User: Which surface of human Netrin-4 does this minibinder cover?

The target, its laminin N-terminal domain: CEKACNPRMGNLALGRKLWADTTCGQNATELYCFYSENTDLTCRQPKCDKCNAAYPHLAHLPSAMADSSFRFPRTWWQSAEDVHREKIQLDLEAEFYFTHLIVMFKSPRPAAMVLDRSQDFGKTWKPYKYFATNCSATFGLEDDVVKKGAICTSKYSSPFPCTGGEVIFKALSPPYDTENPYSAKVQEQLKITNLRVQLLKRQSCPCQRNDLNEEPQHFTHYAIYDFIVKGS

The starting binder: MSPEQRFRRAKNQIIAKLRKYVPNKDEQKTLIEAANKNEIIIKEADINYADVLEEIAREIADAVGNEELRRKLEDIVRRA

Modelled complex:
Amino acid sequence: CEKACNPRMGNLALGRKLWADTTCGQNATELYCFYSENTDLTCRQPKCDKCNAAYPHLAHLPSAMADSSFRFPRTWWQSAEDVHREKIQLDLEAEFYFTHLIVMFKSPRPAAMVLDRSQDFGKTWKPYKYFATNCSATFGLEDDVVKKGAICTSKYSSPFPCTGGEVIFKALSPPYDTENPYSAKVQEQLKITNLRVQLLKRQSCPCQRNDLNEEPQHFTHYAIYDFIVKGS
Amino acid sequence: MSPEQRFRRAKNQIIAKLRKYVPNKDEQKTLIEAANKNEIIIKEADINYADVLEEIAREIADAVGNEELRRKLEDIVRRA
């Protein structure tokens, strides 16, 4: 059963549309600022640029996070400035088995976000995982860094690195990682028709004391290099 | 040799080819960093190293658009 029992997994987002609530420069040219792609924690003089969704060279559309992560120059999706909450949604045409979500952020990782899914083409939604700097303060939940198998984690919510930080979700994880993968219980965990990430709270990159004591103007956006959905 | 060790060896061979076949230094650096980041992610996510190695090689070959490089990367994957 070696070949037939382990089909090759792929990125379910490739060739499909990702939906986001906003895109930088959708209504007008916007100014935004960003941190260096080098992972130096020391604040550097901010770099700024303009976005406008109507012009390809200034656009940061949702499709730019569903392409190959080996593109040069790198591409990314960026929200409008000053948005507090964002949703990113993948709609599938049928049931697929979902195993991993990998999100590579250009902006600092969120202080709060939720991964949820639908199995009925968007009619009802169930959470997979909560992500927060402080699970109890944010969601009233235990942190799986402390209590293995908890639905919330702080593992991926540090503001460092300021850019290039990843968020990883593995659907086949405790308590399901020791069970028969073909059992009804595991299959229910893996099946999806839709996947949604809710970005609930931004956070600032820590910097030298005098440069970034509060959320600076023009840094109030989400930006994502890659949104990779492993499944079959 | 473990699947992780096989992947790291193959990745280092891929990096060596990127240094030879990608003359733009900024592009070369970007691709090398992406390859190294993928190793970290694969380990963290407990993803099957063999499946991902072929995927990485294909994506790099497509991104660079050099057919000789593609053949070299396919050979690395085949031998891994």
């Amino acid at each position: 059963c070696e070949k037939a029992c382990n089909p090759r997994m792929g990125n379910l987002a490739l060739g499909r549309k990702l939906w986001a609530d906003t895109t930088c420069g959708q209504n007008a040219t916007e100014l935004y600022c960003f941190y260096s792609e080098n992972t130096d924690l020391t604040c550097r003089q901010p770099k700024c640029d303009k976005c406008n969704a109507a012009y390809p060279h200034l656009a940061h559309l949702p499709s730019a996070m569903a392409d190959s992560s080996f593109r040069f120059p790198r591409t990314w999706w960026q929200s409008a400035e000053d948005v507090h909450r964002e949703k990113i949604q993948l709609d599938l045409e049928a049931e697929f088995y979902f195993t991993h979500l990998i999100v590579m952020f250009k902006s600092p990782r969120p202080a709060a976000m939720v991964l949820d899914r639908s199995q009925d083409f968007g009619k009802t939604w169930k959470p997979y995982k909560y992500f927060a700097t402080n699970c109890s303060a944010t969601f009233g939940l235990e942190d799986d860094v402390v209590k293995k198998g908890a639905i919330c984690t702080s593992k991926y919510s540090s503001p460092f690195p300021c850019t290039g930080g990843e968020v990883i979700f593995k659907a086949l994880s405790p308590p399901y990682d020791t069970e028969n993968p073909y059992s009804a219980k595991v299959q229910e965990q893996l099946k999806i028709t839709n996947l949604r990430v809710q970005l609930l709270k931004r956070q600032s990159c820590p910097c030298q004391r005098n440069d970034l004591n509060e959320e600076p103007q023009h840094f109030t956006h989400y930006a994502i290099y890659d949104f990779i959905v492993k499944g079959s | 040799m473990s699947p992780e060790q096989r992947f790291r060896r193959a990745k280092n061979q891929i990096i060596a080819k990127l240094r030879k076949y990608v003359p733009n230094k900024d592009e070369q650096k970007t691709l090398i960093e992406a390859a190294n980041k993928n190793e970290i992610i694969i380990k963290e996510a407990d993803i099957n190293y063999a499946d991902v190695l072929e995927e990485i090689a294909r994506e790099i070959a497509d991104a660079v658009g050099n057919e000789e490089l593609r053949r070299k990367l396919e050979d690395i994957v085949r031998r891994a």

Model: Binder helices 2 and 3 cover a target loop bearing Phe70 and Phe72, and neighboring strands where Ile102, Met104 and Ile168 lie among charged residues. All structures and outcomes here are computed, not measured.

User: What do E27Q, A34M and I47L do?

Model: Predicted affinity rises, making this mutant the parent. On helix 2, Gln27 still meets target Phe72, and Met34 offers target Phe70 a longer nonpolar side chain. In the binder's loop, Leu47 keeps target His100 and adds Lys230. Fuller packing may explain the gain, though no swap is isolated.

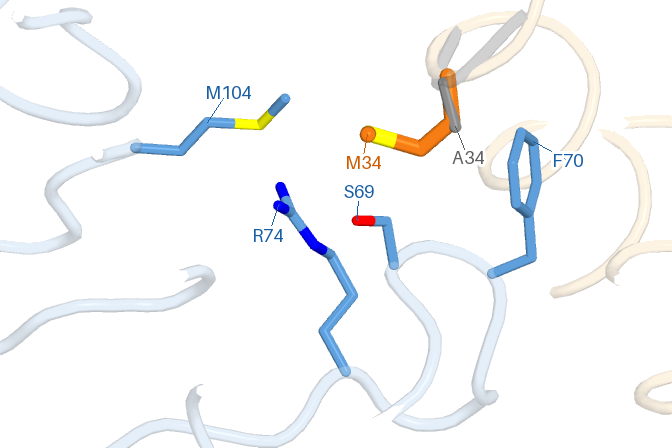
A34M beside target Phe70, with the old side chain gray, the new orange and target residues blue. Only one of the repeated predictions is pictured each time, with dashes for its possible hydrogen bonds; only those that persist from model to model count as bonds in the text.

User: And K37F, E55H and I60L?

Model: They are expected to reduce affinity. Phe37 lies against the target strands but gives up lysine's salt bridge to Glu166 and hydrogen bond to the Gly164 backbone. On helix 3, His55 trades a salt bridge with target Lys230 for contact with Met9, while Leu60 stays on target Phe70. The lost polar pairings may outweigh the new packing.

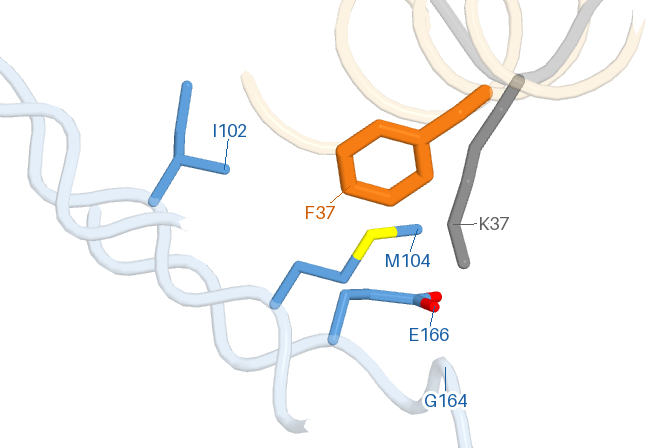
K37F with target Ile102, Met104, Gly164 and Glu166.

User: What about D26F, T30I and A35Y?

Model: Predicted affinity holds steady, so the parent stays. Like their predecessors, Phe26 touches target Phe72, Ile30 touches target Phe72 and Arg74, and Tyr35 only grazes target Phe70. These more hydrophobic side chains find no new partners.

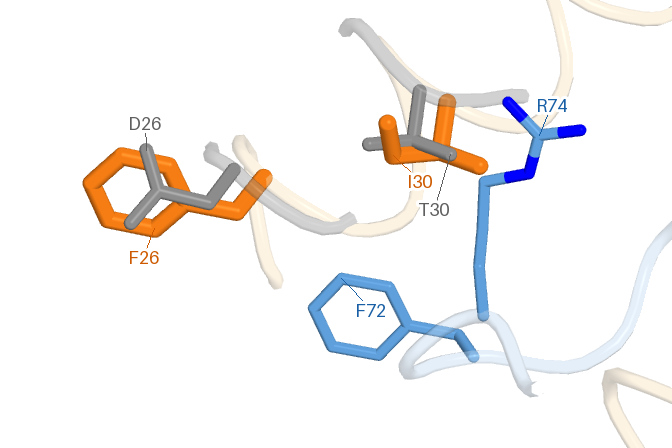
T30I and D26F near target Phe72 and Arg74.

User: How do Q27A, I41L and L47W fare?

Model: Predicted affinity falls sharply. Ala27 retains target Phe72, and Leu41 keeps target Ile102 while exchanging Met104 for Ile168. Trp47 adds target Met9 and Ile102 and a hydrogen bond to His100. Tryptophan may be too bulky here, but the contacts do not explain the loss.

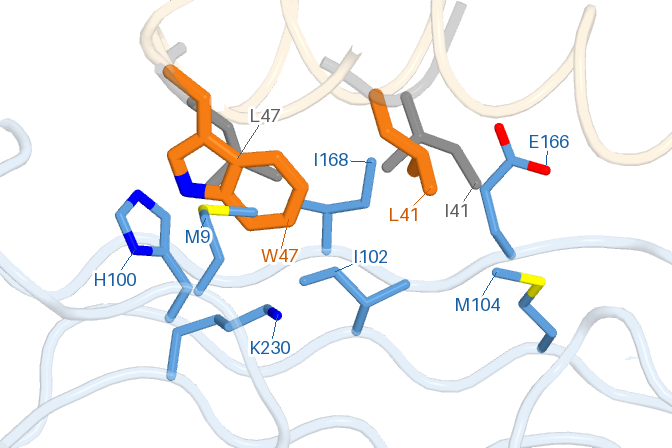
L47W and I41L with target Met9, His100, Ile102 and Ile168.

User: What follows from I41Y, E55Q and I60Y?

Model: A large drop in affinity is predicted. Tyr41 shifts from target Met104 toward Glu166 and Ile168, and Gln55 replaces the salt bridge to target Lys230 with hydrogen bonds to Lys230 and the Met9 backbone. Tyr60 keeps target Phe70, but binder Ile56 loses it, suggesting crowding.

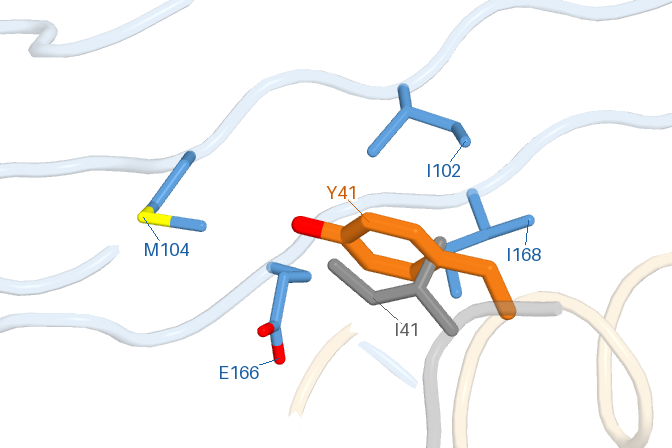
I41Y among target Ile102, Met104, Glu166 and Ile168.

User: And D51W, E55Q and I60F?

Model: This mutant is expected to reduce affinity greatly. In the parent, Asp51 skims target Arg8, Glu55 pairs with target Lys230 and Ile60 rests on target Phe70. The mutant cannot be placed reliably, so its contacts offer no explanation.

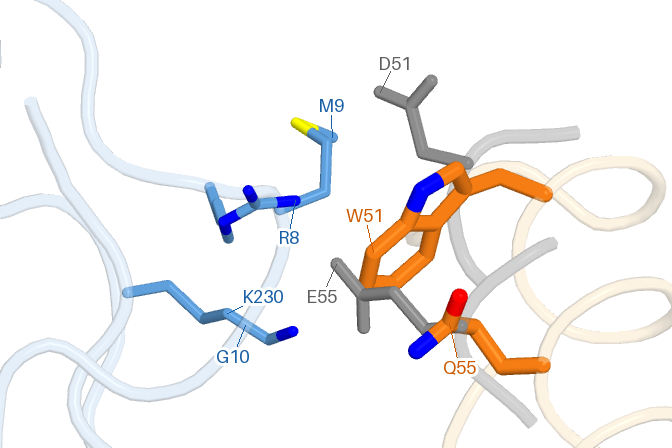
D51W and E55Q with target Arg8, Met9 and Lys230.

User: What happens with K37R, I56L and I60F?

Model: Predicted affinity falls. Arg37 preserves lysine's bonds to target Gly164 and Glu166, and Leu56 and Phe60 remain on target Phe70. However, binder Thr30 loses target Phe72 and binder Ile41 loses target Ile102, so the altered shapes may disturb the wider fit.

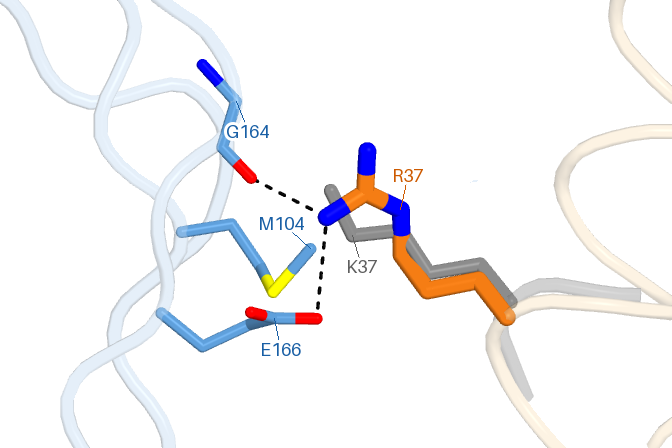
K37R beside target Met104, Gly164 and Glu166.

User: What does I41L do alone?

Model: It is expected to enhance affinity, and this mutant becomes the parent. Leu41 keeps target Ile102 and Met104 and also reaches Glu166, although binder Glu44 loses its hydrogen bond to target Tyr156. Branching farther from the backbone may suit these strands. The earlier loss therefore probably involved Q27A or L47W.

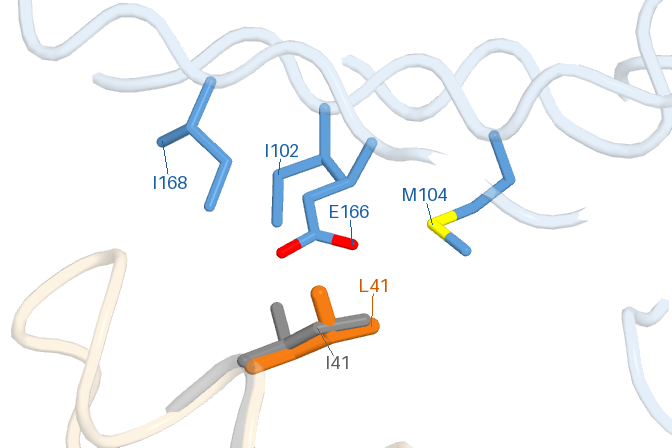
I41L against target Ile102, Met104 and Glu166.

User: How about Q27W, L47Q and A63Y?

Model: Predicted affinity drops steeply. The original residues touch target Phe72, His100 and Phe70, respectively, but the mutant has no dependable modelled position. Added bulk or the loss of nonpolar leucine could be responsible.

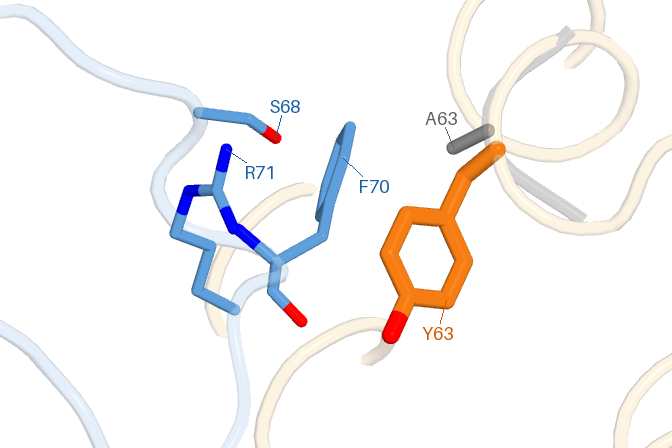
A63Y near target Ser68, Phe70 and Arg71, with the old binder laid onto the new pose.

User: And N24I, N38Y and E59L?

Model: Expected affinity is about the same. Ile24, like asparagine, hardly reaches target Phe72. Tyr38 settles against target Phe70 and hydrogen-bonds to Ser69, while Leu59 keeps target Phe70 but forfeits glutamate's bond to Ser68. These changes may cancel.

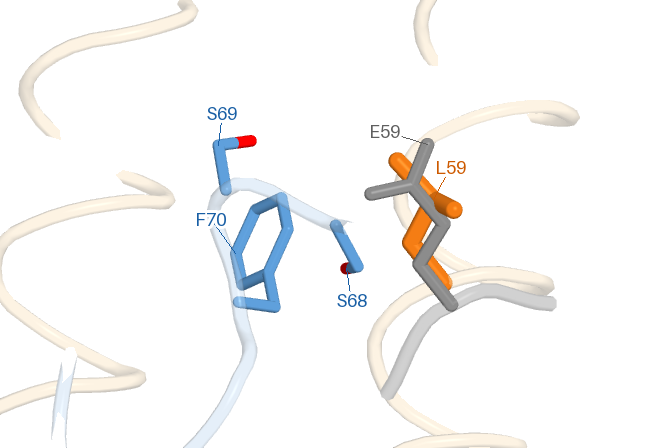
E59L beside target Ser68, Ser69 and Phe70.

User: What do N36H, N38W and A63S change?

Model: Predicted affinity hardly moves, and the parent stays. Binder position 36 remains without a steady partner. Trp38, replacing a marginal asparagine, hydrogen-bonds to target Ser69 and touches Phe70, Ile102, Met104 and Ile228. Ser63 trades packing on target Phe70 for a bond to its backbone. Binder Leu41 loses target Met104, perhaps offsetting the additions.

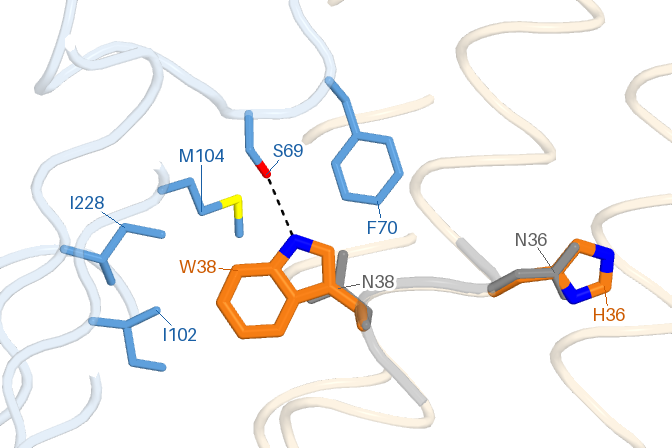
N38W and N36H with target Ser69, Phe70, Ile102 and Met104.

User: What about T30F, L41I and V52M?

Model: Predicted affinity rises slightly, giving a new parent. Phe30 keeps threonine's contacts with target Phe72 and Arg74 and adds Phe70. Met52 reaches target Lys230, whereas valine had no stable contact. Restored Ile41 lets go of target Glu166, and binder Glu44 regains target Tyr156. Since leucine was favored alone, Phe30 or Met52 probably supplies the gain.

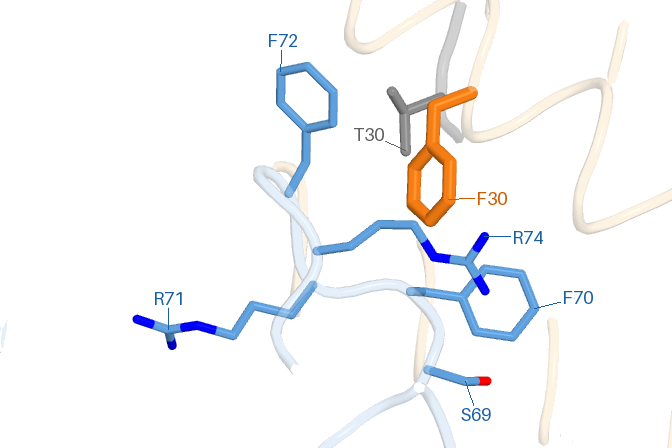
T30F beside target Phe70, Phe72 and Arg74.

User: How do Q28R, E44Y and L47I fare?

Model: They are expected to reduce affinity. Binder position 28 stays off the interface, and Ile47 keeps target His100 while adding Lys230. Tyr44 loses glutamate's salt bridge to target Lys155, hydrogen bond to Tyr156 and packing against Ile168, a possible cause.

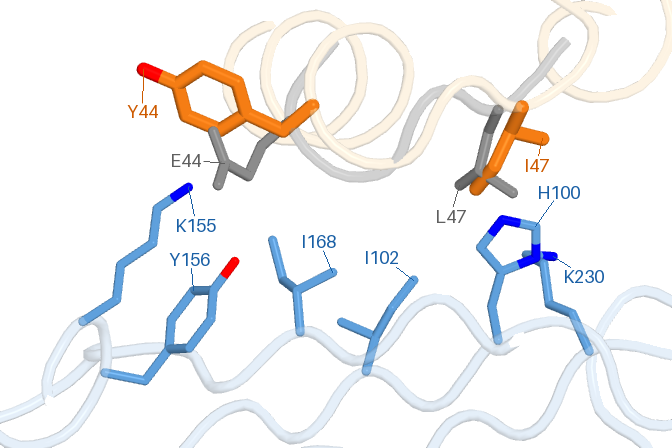
L47I and E44Y with target His100, Lys155, Tyr156 and Lys230.

User: And N24L, F30Q and E44N?

Model: Predicted affinity is essentially unchanged, so the parent remains. Leu24 makes fuller contact with target Phe72, and Gln30 exchanges target Phe70 for a hydrogen bond to the Arg71 backbone. Asn44 also loses glutamate's polar bonds, so either they are dispensable or the other swaps compensate.

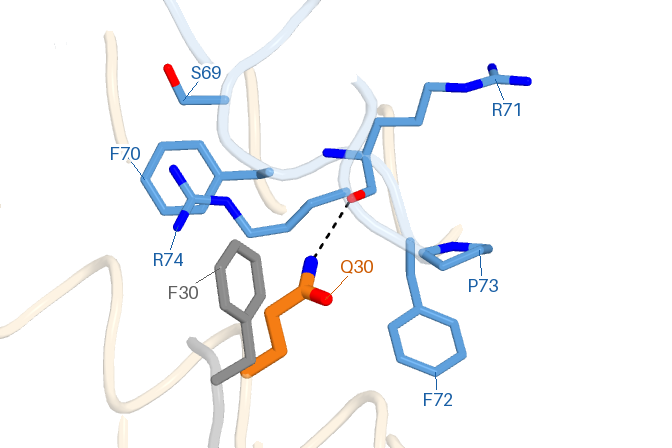
F30Q near target Phe70, Arg71, Phe72 and Arg74.

User: What does E59K do?

Model: It leaves predicted affinity level and is not kept. Lys59 still lies against target Phe70 but lacks the hydrogen bond to Ser68. Together with the Leu59 mutant, this suggests that neither that bond nor the charge matters much.

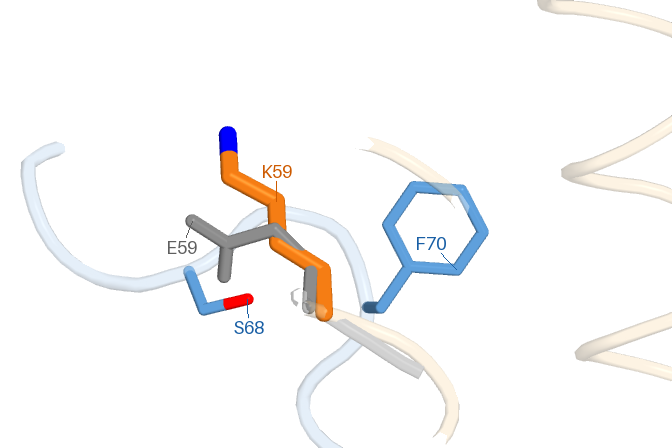
E59K beside target Ser68 and Phe70.

User: Which design is best overall?

Model: The one carrying E27Q, T30F, A34M, I47L and V52M, with a confidently modelled interface and predicted affinity far above the start.

Its sequence: MSPEQRFRRAKNQIIAKLRKYVPNKDQQKFLIEMANKNEIIIKEADLNYADMLEEIAREIADAVGNEELRRKLEDIVRRA

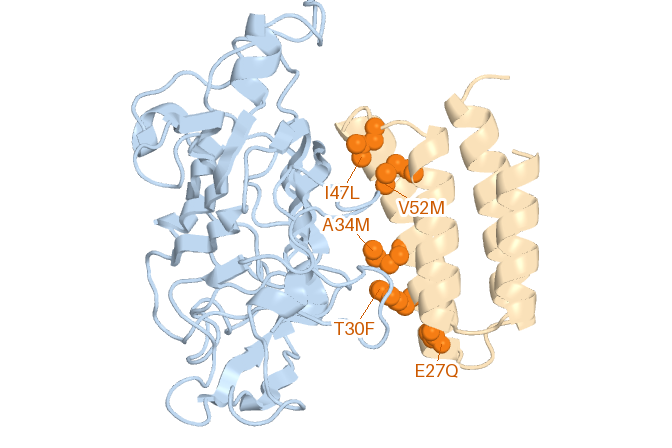
The final complex, with the target pale blue, the binder pale orange and side chains that differ from the start as orange spheres.

User: What does this target want from a binder?

Model: The predictions favor nonpolar packing around target Phe70, supplied by binder Phe30, Leu31, Met34, Ile56, Ile60 and Ala63. Over the target strands, they favor medium-sized nonpolar residues at binder positions 41, 47 and 52, with leucine preferred at 41 when compared alone. They also favor keeping binder Lys37 near target Gly164 and Glu166, binder Glu55 beside target Lys230 and, less certainly, binder Glu44 beside target Lys155. Binder positions 24, 38 and 59 tolerate variety.

They disfavor mutants that replace binder Lys37, Glu55 or Ile60, put tryptophan or glutamine at 47, or put tyrosine at 41, 44 or 63, although each of these warnings rests on swaps made in combination.